Engineer: A phenylalanine in a helix is the only aromatic residue at this site on the target, cellular retinoic acid-binding protein 1-like from Comatulida. The binder is a nanobody, numbered sequentially along its chain rather than by an antibody scheme.

The target is: MANFSGTWKLKEAQNFEELLEKVGITPELKAKLSSSDAVPTVEIKQDGDNFTIKTITKLKTRENSFKVGETFVDQDIKEIKGIDVTVKSAWEGGKLVLTNAKEATGTKAERELVNGEMHVTFTYQGVVAKRIFTKA

The starting design is: QVQLQESGGGLVQAGGSLRLSCVASGRLSDKYLNVWFRQAPGKERKFVAAIWRDKTSYAESVKGRFTISRDNAKNTVHLQMNSLKPEDTAVYYCHSYHWNKVEEYWGKGTQVTVSS

This is the structural model for those sequences.
């Protein structure tokens, strides 16, 4: 079972702006997410299946707390889309996979460890994007 | 390594116009998001306008008065500011960001002062 605990800094991304375009965020929010004030540090506390994931920028801190298999309202989606979306996590191999808890939409976020880096892959409406983090 | 240099600021009377330019020392492709921010004394830095590829966006307070454009051949981003108001007084900063490389660059700013 992968353990994602630690402090993670964004190293690079792949196709992330295309993801944001597909989601349809406001231009003002997109610009804010592009500055160094919005570059995230991700702090993860994982104790077995219990997770606390904090996304920290100079602008604000967001937090998701959950147990694998239980539903929760995703605070990152709330920040981006302004609506409450209920999600559920599951282990799929060594990956932690988050999906919509109420709809089988094909939308997901997958978290895995690759050579000591944390890779977060997002799939949304045909767009696949990735963020790669290194441990601080 | 990219350096950004703003120009075109100055003192202008209300109702007047200014054109800001931001010249990049390195080639900026259409993969860079280019943004103008402004900051009045004692206030937070605020979004003004952005251009990415063919898409532009504007803060509500400047919509219809300001126009952002990009000249890729000259590595230059412009902000045309018309119908200026005293509340537009600020230091204007040019900003470029590459989402996949996680790279950002800031200019040093240019002062715009709009007198009543």
């Amino acid at each position: 079972m992968a353990n994602f605990s630690g402090t993670w800094k964004l190293k690079e991304a792949q196709n992330f702006e295309e993801l944001l375009e597909k989601v349809g965020i406001t231009p003002e929010l997109k610009a804010k997410l592009s500055s160094s004030d919005a570059v995230p540090t991700v702090e993860i506390k994982q104790d077995g299946d219990n997770f606390t994931i904090k996304t920290i920028t100079k602008l604000k801190t967001r937090e998701n707390s959950f147990k694998v298999g239980e539903t929760f309202v995703d605070q990152d989606i709330k920040e981006i889309k302004g609506i409450d979306v209920t999600v559920k996590s599951a282990w799929e191999g060594g990956k932690l996979v988050l999906t919509n808890a109420k709809e089988a939409t094909g939308t997901k976020a997958e978290r895995e460890l690759v050579n000591g880096e944390m890779h977060v892959t997002f799939t949304y409406q045909g767009v696949v994007a990735k963020r790669i983090f290194t441990k601080a | 390594q990219v350096q950004l240099q703003e120009s075109g600021g100055g003192l202008v009377q209300a109702g007047g116009s200014l054109r800001l330019s931001c010249v990049a020392s390195g080639r900026l492709s259409d993969k860079y998001l280019n943004v103008w921010f402004r900051q009045a004394p004692g206030k937070e830095r605020k979004f003004v306008a952005a251009i990415w590829r063919d898409k532009t966006s504007y803060a509500e307070s400047v919509k219809g008065r300001f126009t952002i454009s990009r000249d890729n051949a000259k590595n230059t981003v412009h902000l045309q500011m018309n119908s200026l108001k005293p509340e537009d007084t600020a230091v204007y900063y040019c900003h470029s960001y590459h989402w996949n490389k996680v790279e950002e660059y800031w200019g040093k700013g240019t002062q715009v002062t709009v007198s009543s």

Analyst: That phenylalanine, F16, lies against the binder's W99 in CDR3. Every structure and outcome here is a computed view of the interface, and nothing is measured.

Engineer: The first step is N100K, in CDR3. Is predicted binding diminished?

Analyst: Yes, diminished. The binder's N100 pairs its backbone with the target's A13, rests against A13 and Q14, and hydrogen-bonds to the N15 backbone. Lysine yields no reliable pose, perhaps because a long, positive side chain suits this spot poorly.

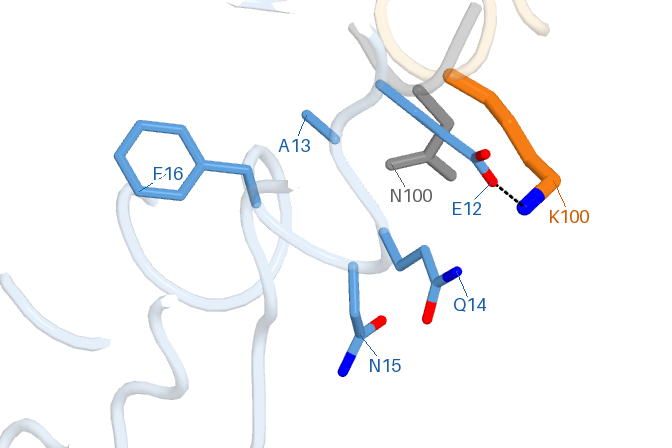
N100K near target A13, Q14 and N15, with the old side chain gray, the new one orange and target residues blue. The close-ups each come from a single predicted structure, whose polar contacts are dashed; the text goes by what most predictions agree on, which may be fewer bonds.

Engineer: Verdict on Y97R, also in CDR3?

Analyst: Strongly detrimental, by prediction. The tyrosine lies against the target's S34, whereas the arginine variant cannot be placed with confidence. A flat ring may fit this loop better than a flexible, charged chain.

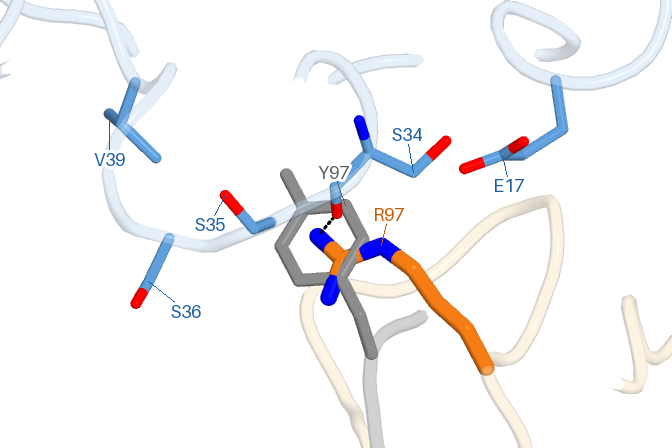
Y97R beside target S34, S35 and S36.

Engineer: How does N100F bind compared with the current lead?

Analyst: More weakly, in the model. The asparagine's contacts along target A13 to N15 give way to an uncertain pose. Phenylalanine is uncharged, so positive charge cannot be the only problem here.

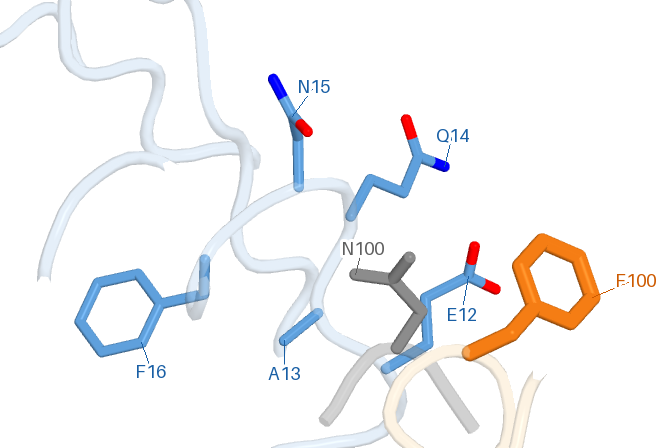
N100F beside target A13, Q14 and N15.

Engineer: Next come L33V in CDR1 and S57D in CDR2 together. Is predicted binding diminished?

Analyst: No, it is enhanced, and both are carried forward. D57 keeps serine's contact with target P27 and adds a salt bridge to K30. The leucine grazes target K30, A31 and S34, the valine only S34. The binder's F37 also replaces its V35 against target A31. The salt bridge plausibly helps, but neither substitution is tested alone.

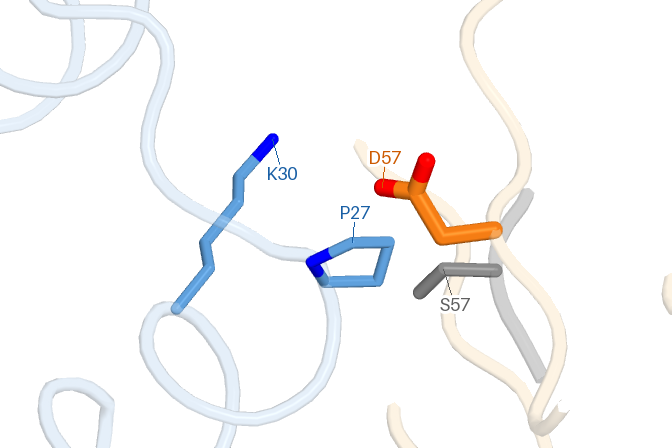
S57D with target P27 and K30.

Engineer: Verdict on N100I?

Analyst: Predicted to be strongly detrimental. Asparagine bonds to the target backbone from A13 to N15, while isoleucine leaves no dependable pose. A branched, greasy side chain probably sits badly beside those polar groups.

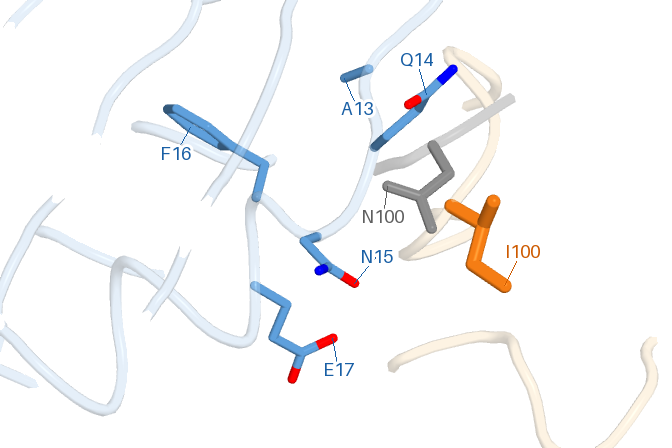
N100I next to target A13, Q14 and N15.

Engineer: How does V102D, in CDR3, compare with the current lead?

Analyst: It is expected to bind about equally, so the lead stays. Valine touches target L10, E12 and V39; aspartate keeps only V39. A new hydrogen bond from the binder's N100 to target E17 may offset the loss.

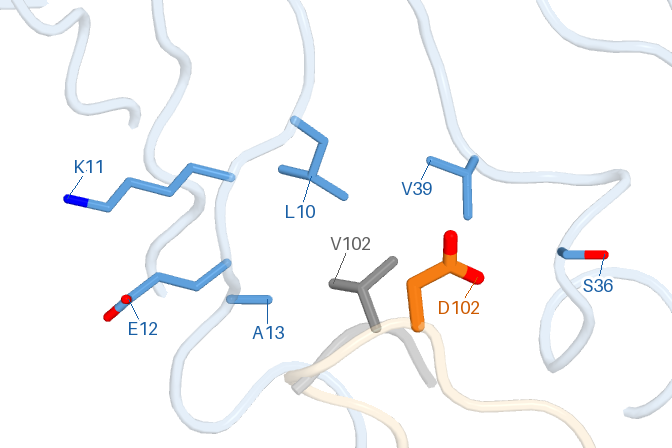
V102D among target L10, E12 and V39.

Engineer: Is predicted binding diminished by R53K and D57V in CDR2, together with V102H?

Analyst: Yes, greatly. In the lead, R53 forms a salt bridge with target E18, D57 forms one with K30, and V102 nestles against L10, E12 and V39. The variant has no trustworthy pose. Losing the acid or crowding position 102 could matter, but the blame cannot be divided.

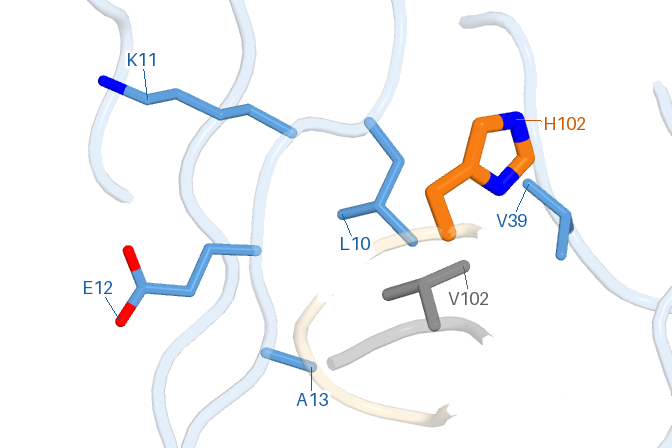
V102H among target L10, E12 and V39.

Engineer: Verdict on E104D, in CDR3?

Analyst: Beneficial in the prediction, and it joins the lead. Like glutamate, aspartate lies against target S35 and S36 and hydrogen-bonds to the S36 side chain and backbone. Elsewhere, the binder's R45 gains a salt bridge to target D37, while N100 lets go of Q14 and N15. The shorter acid may seat the binder slightly differently.

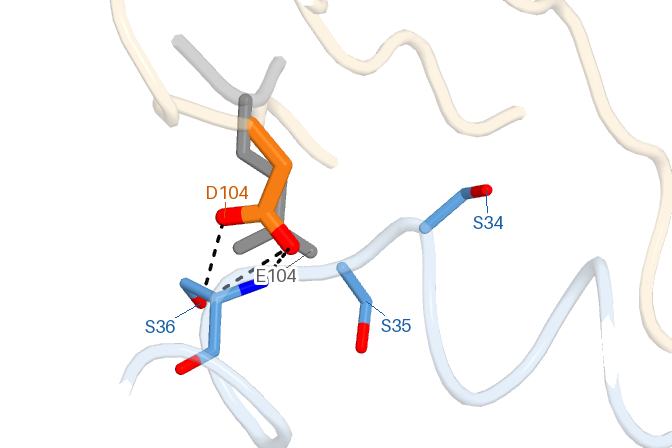
E104D with target S34, S35 and S36.

Engineer: How does W52Y, in CDR2, bind relative to the current lead?

Analyst: More tightly, as modelled, so it is kept. Both rings lie against target E17, and tyrosine also hydrogen-bonds to it. Either that bond or the smaller ring could explain the gain.

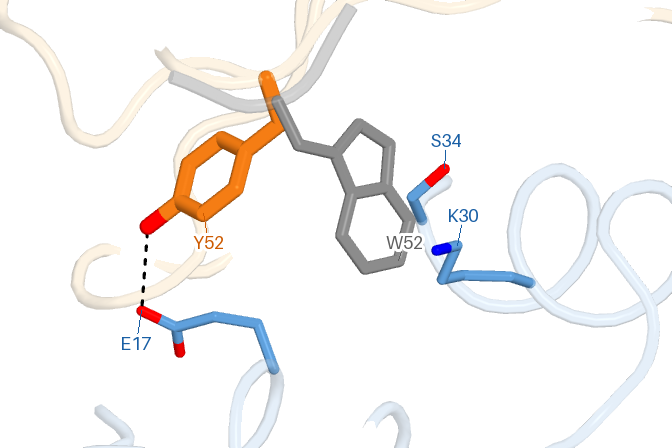
W52Y beside target E17.

Engineer: Is predicted binding diminished by R53K alone?

Analyst: Yes, and the lead stands. By now the arginine only brushes target E18, and lysine holds no lasting contact, though the binder's W99 picks up target L33. Arginine's longer reach may help, but so faint a contact explains little.

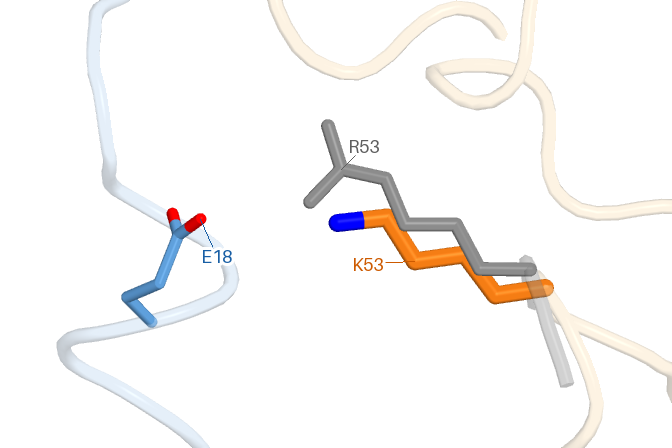
R53K near target E18.

Engineer: Verdict on the binder's V33Y?

Analyst: Neutral by prediction, and not retained. Valine hardly reaches target S34, whereas tyrosine covers K30, A31 and S34. However, salt bridges from binder K31 to target E17 and binder D57 to target K30 disappear, possibly cancelling the extra packing.

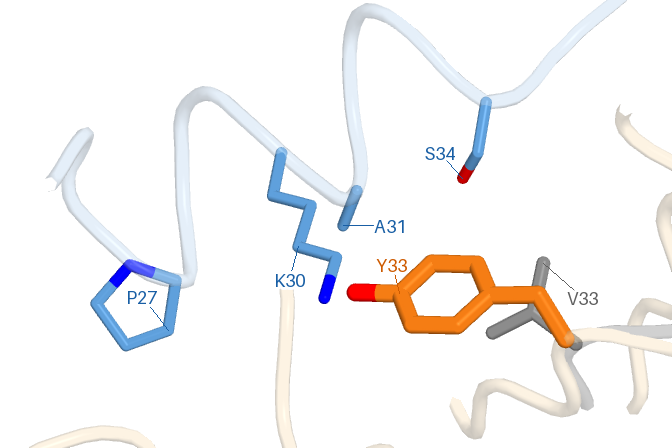
V33Y against target K30, A31 and S34.

Engineer: How does the combination of V33E, Y52F and N100E compare with the current lead?

Analyst: It is predicted to bind more tightly, and all three carry forward. E33 turns a glancing touch on target S34 into firm contact and forms a salt bridge with K30, which the binder's W99 now touches too. The binder's K31 and D57 lose their salt bridges. F52 stays against target E17 without the hydrogen bond, and E100 keeps the backbone pairing with A13. No single substitution earns the credit, but this design evidently manages without the tyrosine hydroxyl and accepts an acid at 100.

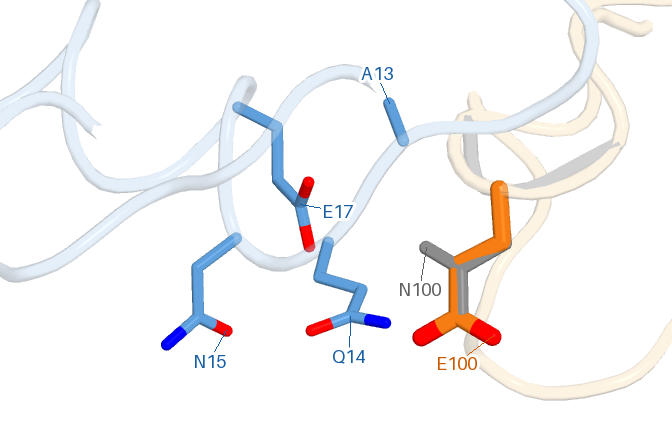
N100E beside target A13, Q14, N15 and E17.

Engineer: Is predicted binding diminished by the reversal D104E?

Analyst: Yes, diminished, so aspartate stays. D104 now hydrogen-bonds to both target S35 and S36, and glutamate loses the S35 bond. Gains elsewhere, including the binder's W99 against target F16, do not compensate. Both directions of this swap suggest that the shorter acid fits better.

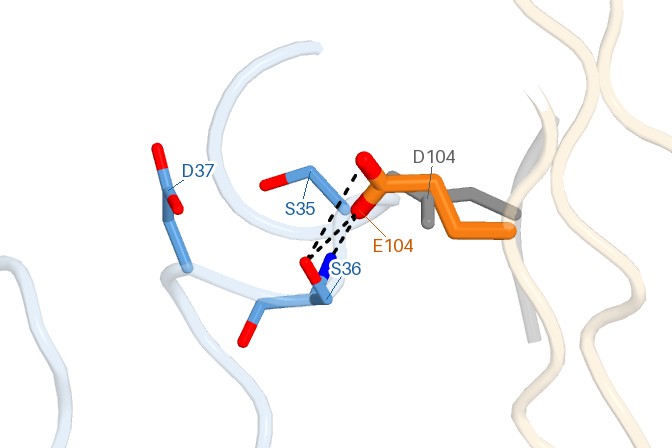
D104E with target S35, S36 and D37.

Engineer: Verdict on E33Q with V35A, both in CDR1?

Analyst: Computed as neutral, so the lead is unchanged. Q33 hydrogen-bonds to target S34 but gives up the K30 salt bridge, which the binder's D57 takes back, perhaps compensating. That comes with the binder's K55 close to the like-charged K30, and D104 loses its bond to target S35. Alanine at 35 drops only valine's faint contacts with target A31 and S34.

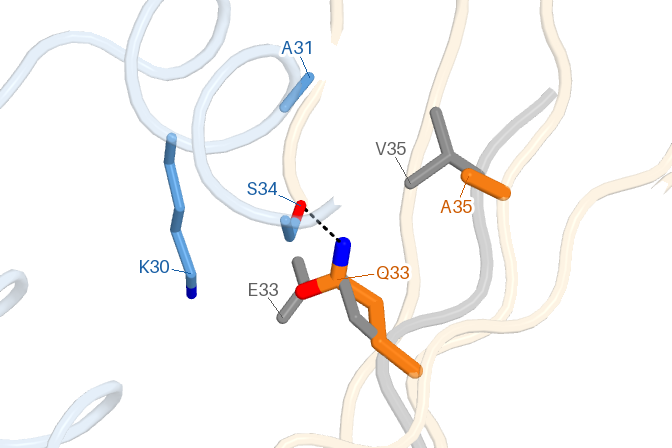
E33Q and V35A near target K30, A31 and S34.

Engineer: How does E100P bind compared with the current lead?

Analyst: More weakly, the model predicts. The backbone bond to target A13 survives, but the binder's E33 loses its contact with target S34, and D104 its bond to S35. Proline's rigidity may shift CDR3, though those losses alone are an uncertain explanation.

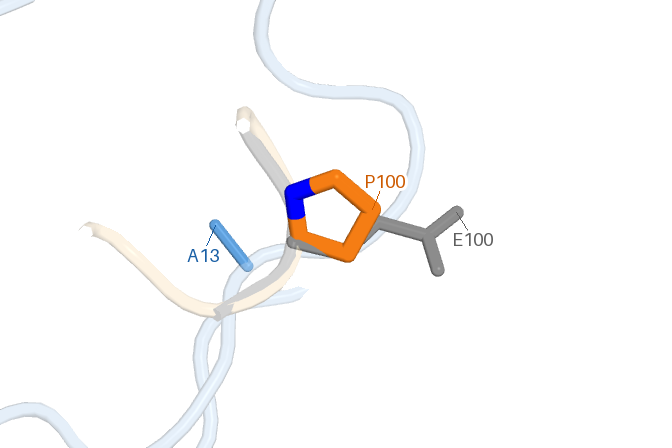
E100P beside target A13.

Engineer: Which design is best overall?

Analyst: The current lead, carrying L33E, W52F, S57D, N100E and E104D. Its modelled interface is confident, and it is predicted to bind far better than the start.

Its sequence is: QVQLQESGGGLVQAGGSLRLSCVASGRLSDKYENVWFRQAPGKERKFVAAIFRDKTDYAESVKGRFTISRDNAKNTVHLQMNSLKPEDTAVYYCHSYHWEKVEDYWGKGTQVTVSS

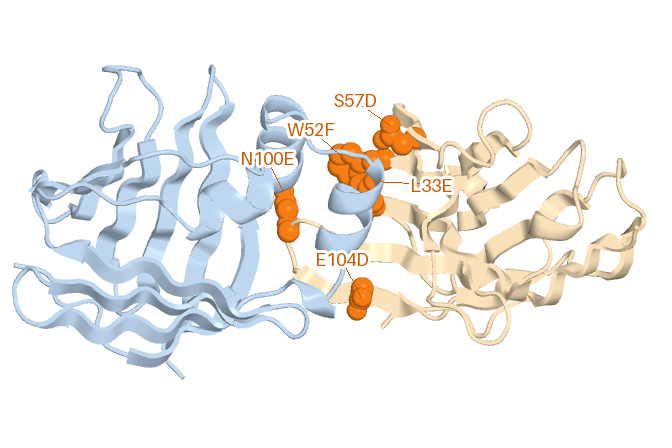
The final complex, with the target pale blue, the binder pale orange and side chains that differ from the start as orange spheres.

Engineer: What does this target want from a binder?

Analyst: The predictions favor a CDR3 with a short acid at 104 for target S35 and S36, tyrosine at 97 against S34 and S35, and asparagine or glutamate at 100, where the backbone pairs with A13. They also favor an acid facing target K30, from binder position 33 or 57, although that evidence comes from combined substitutions. Against target E17, position 52 does well with tyrosine or, in combination, phenylalanine.

The binder's W99 lies across target E17, L20, K30 and S34, its F37 and F47 meet the helix around A31, and its K55 pairs with target E21, but none of these is varied. Position 102 tolerates valine or aspartate.

The predictions argue against lysine, phenylalanine, isoleucine or proline at 100, arginine at 97, lysine at 53 and the longer acid at 104.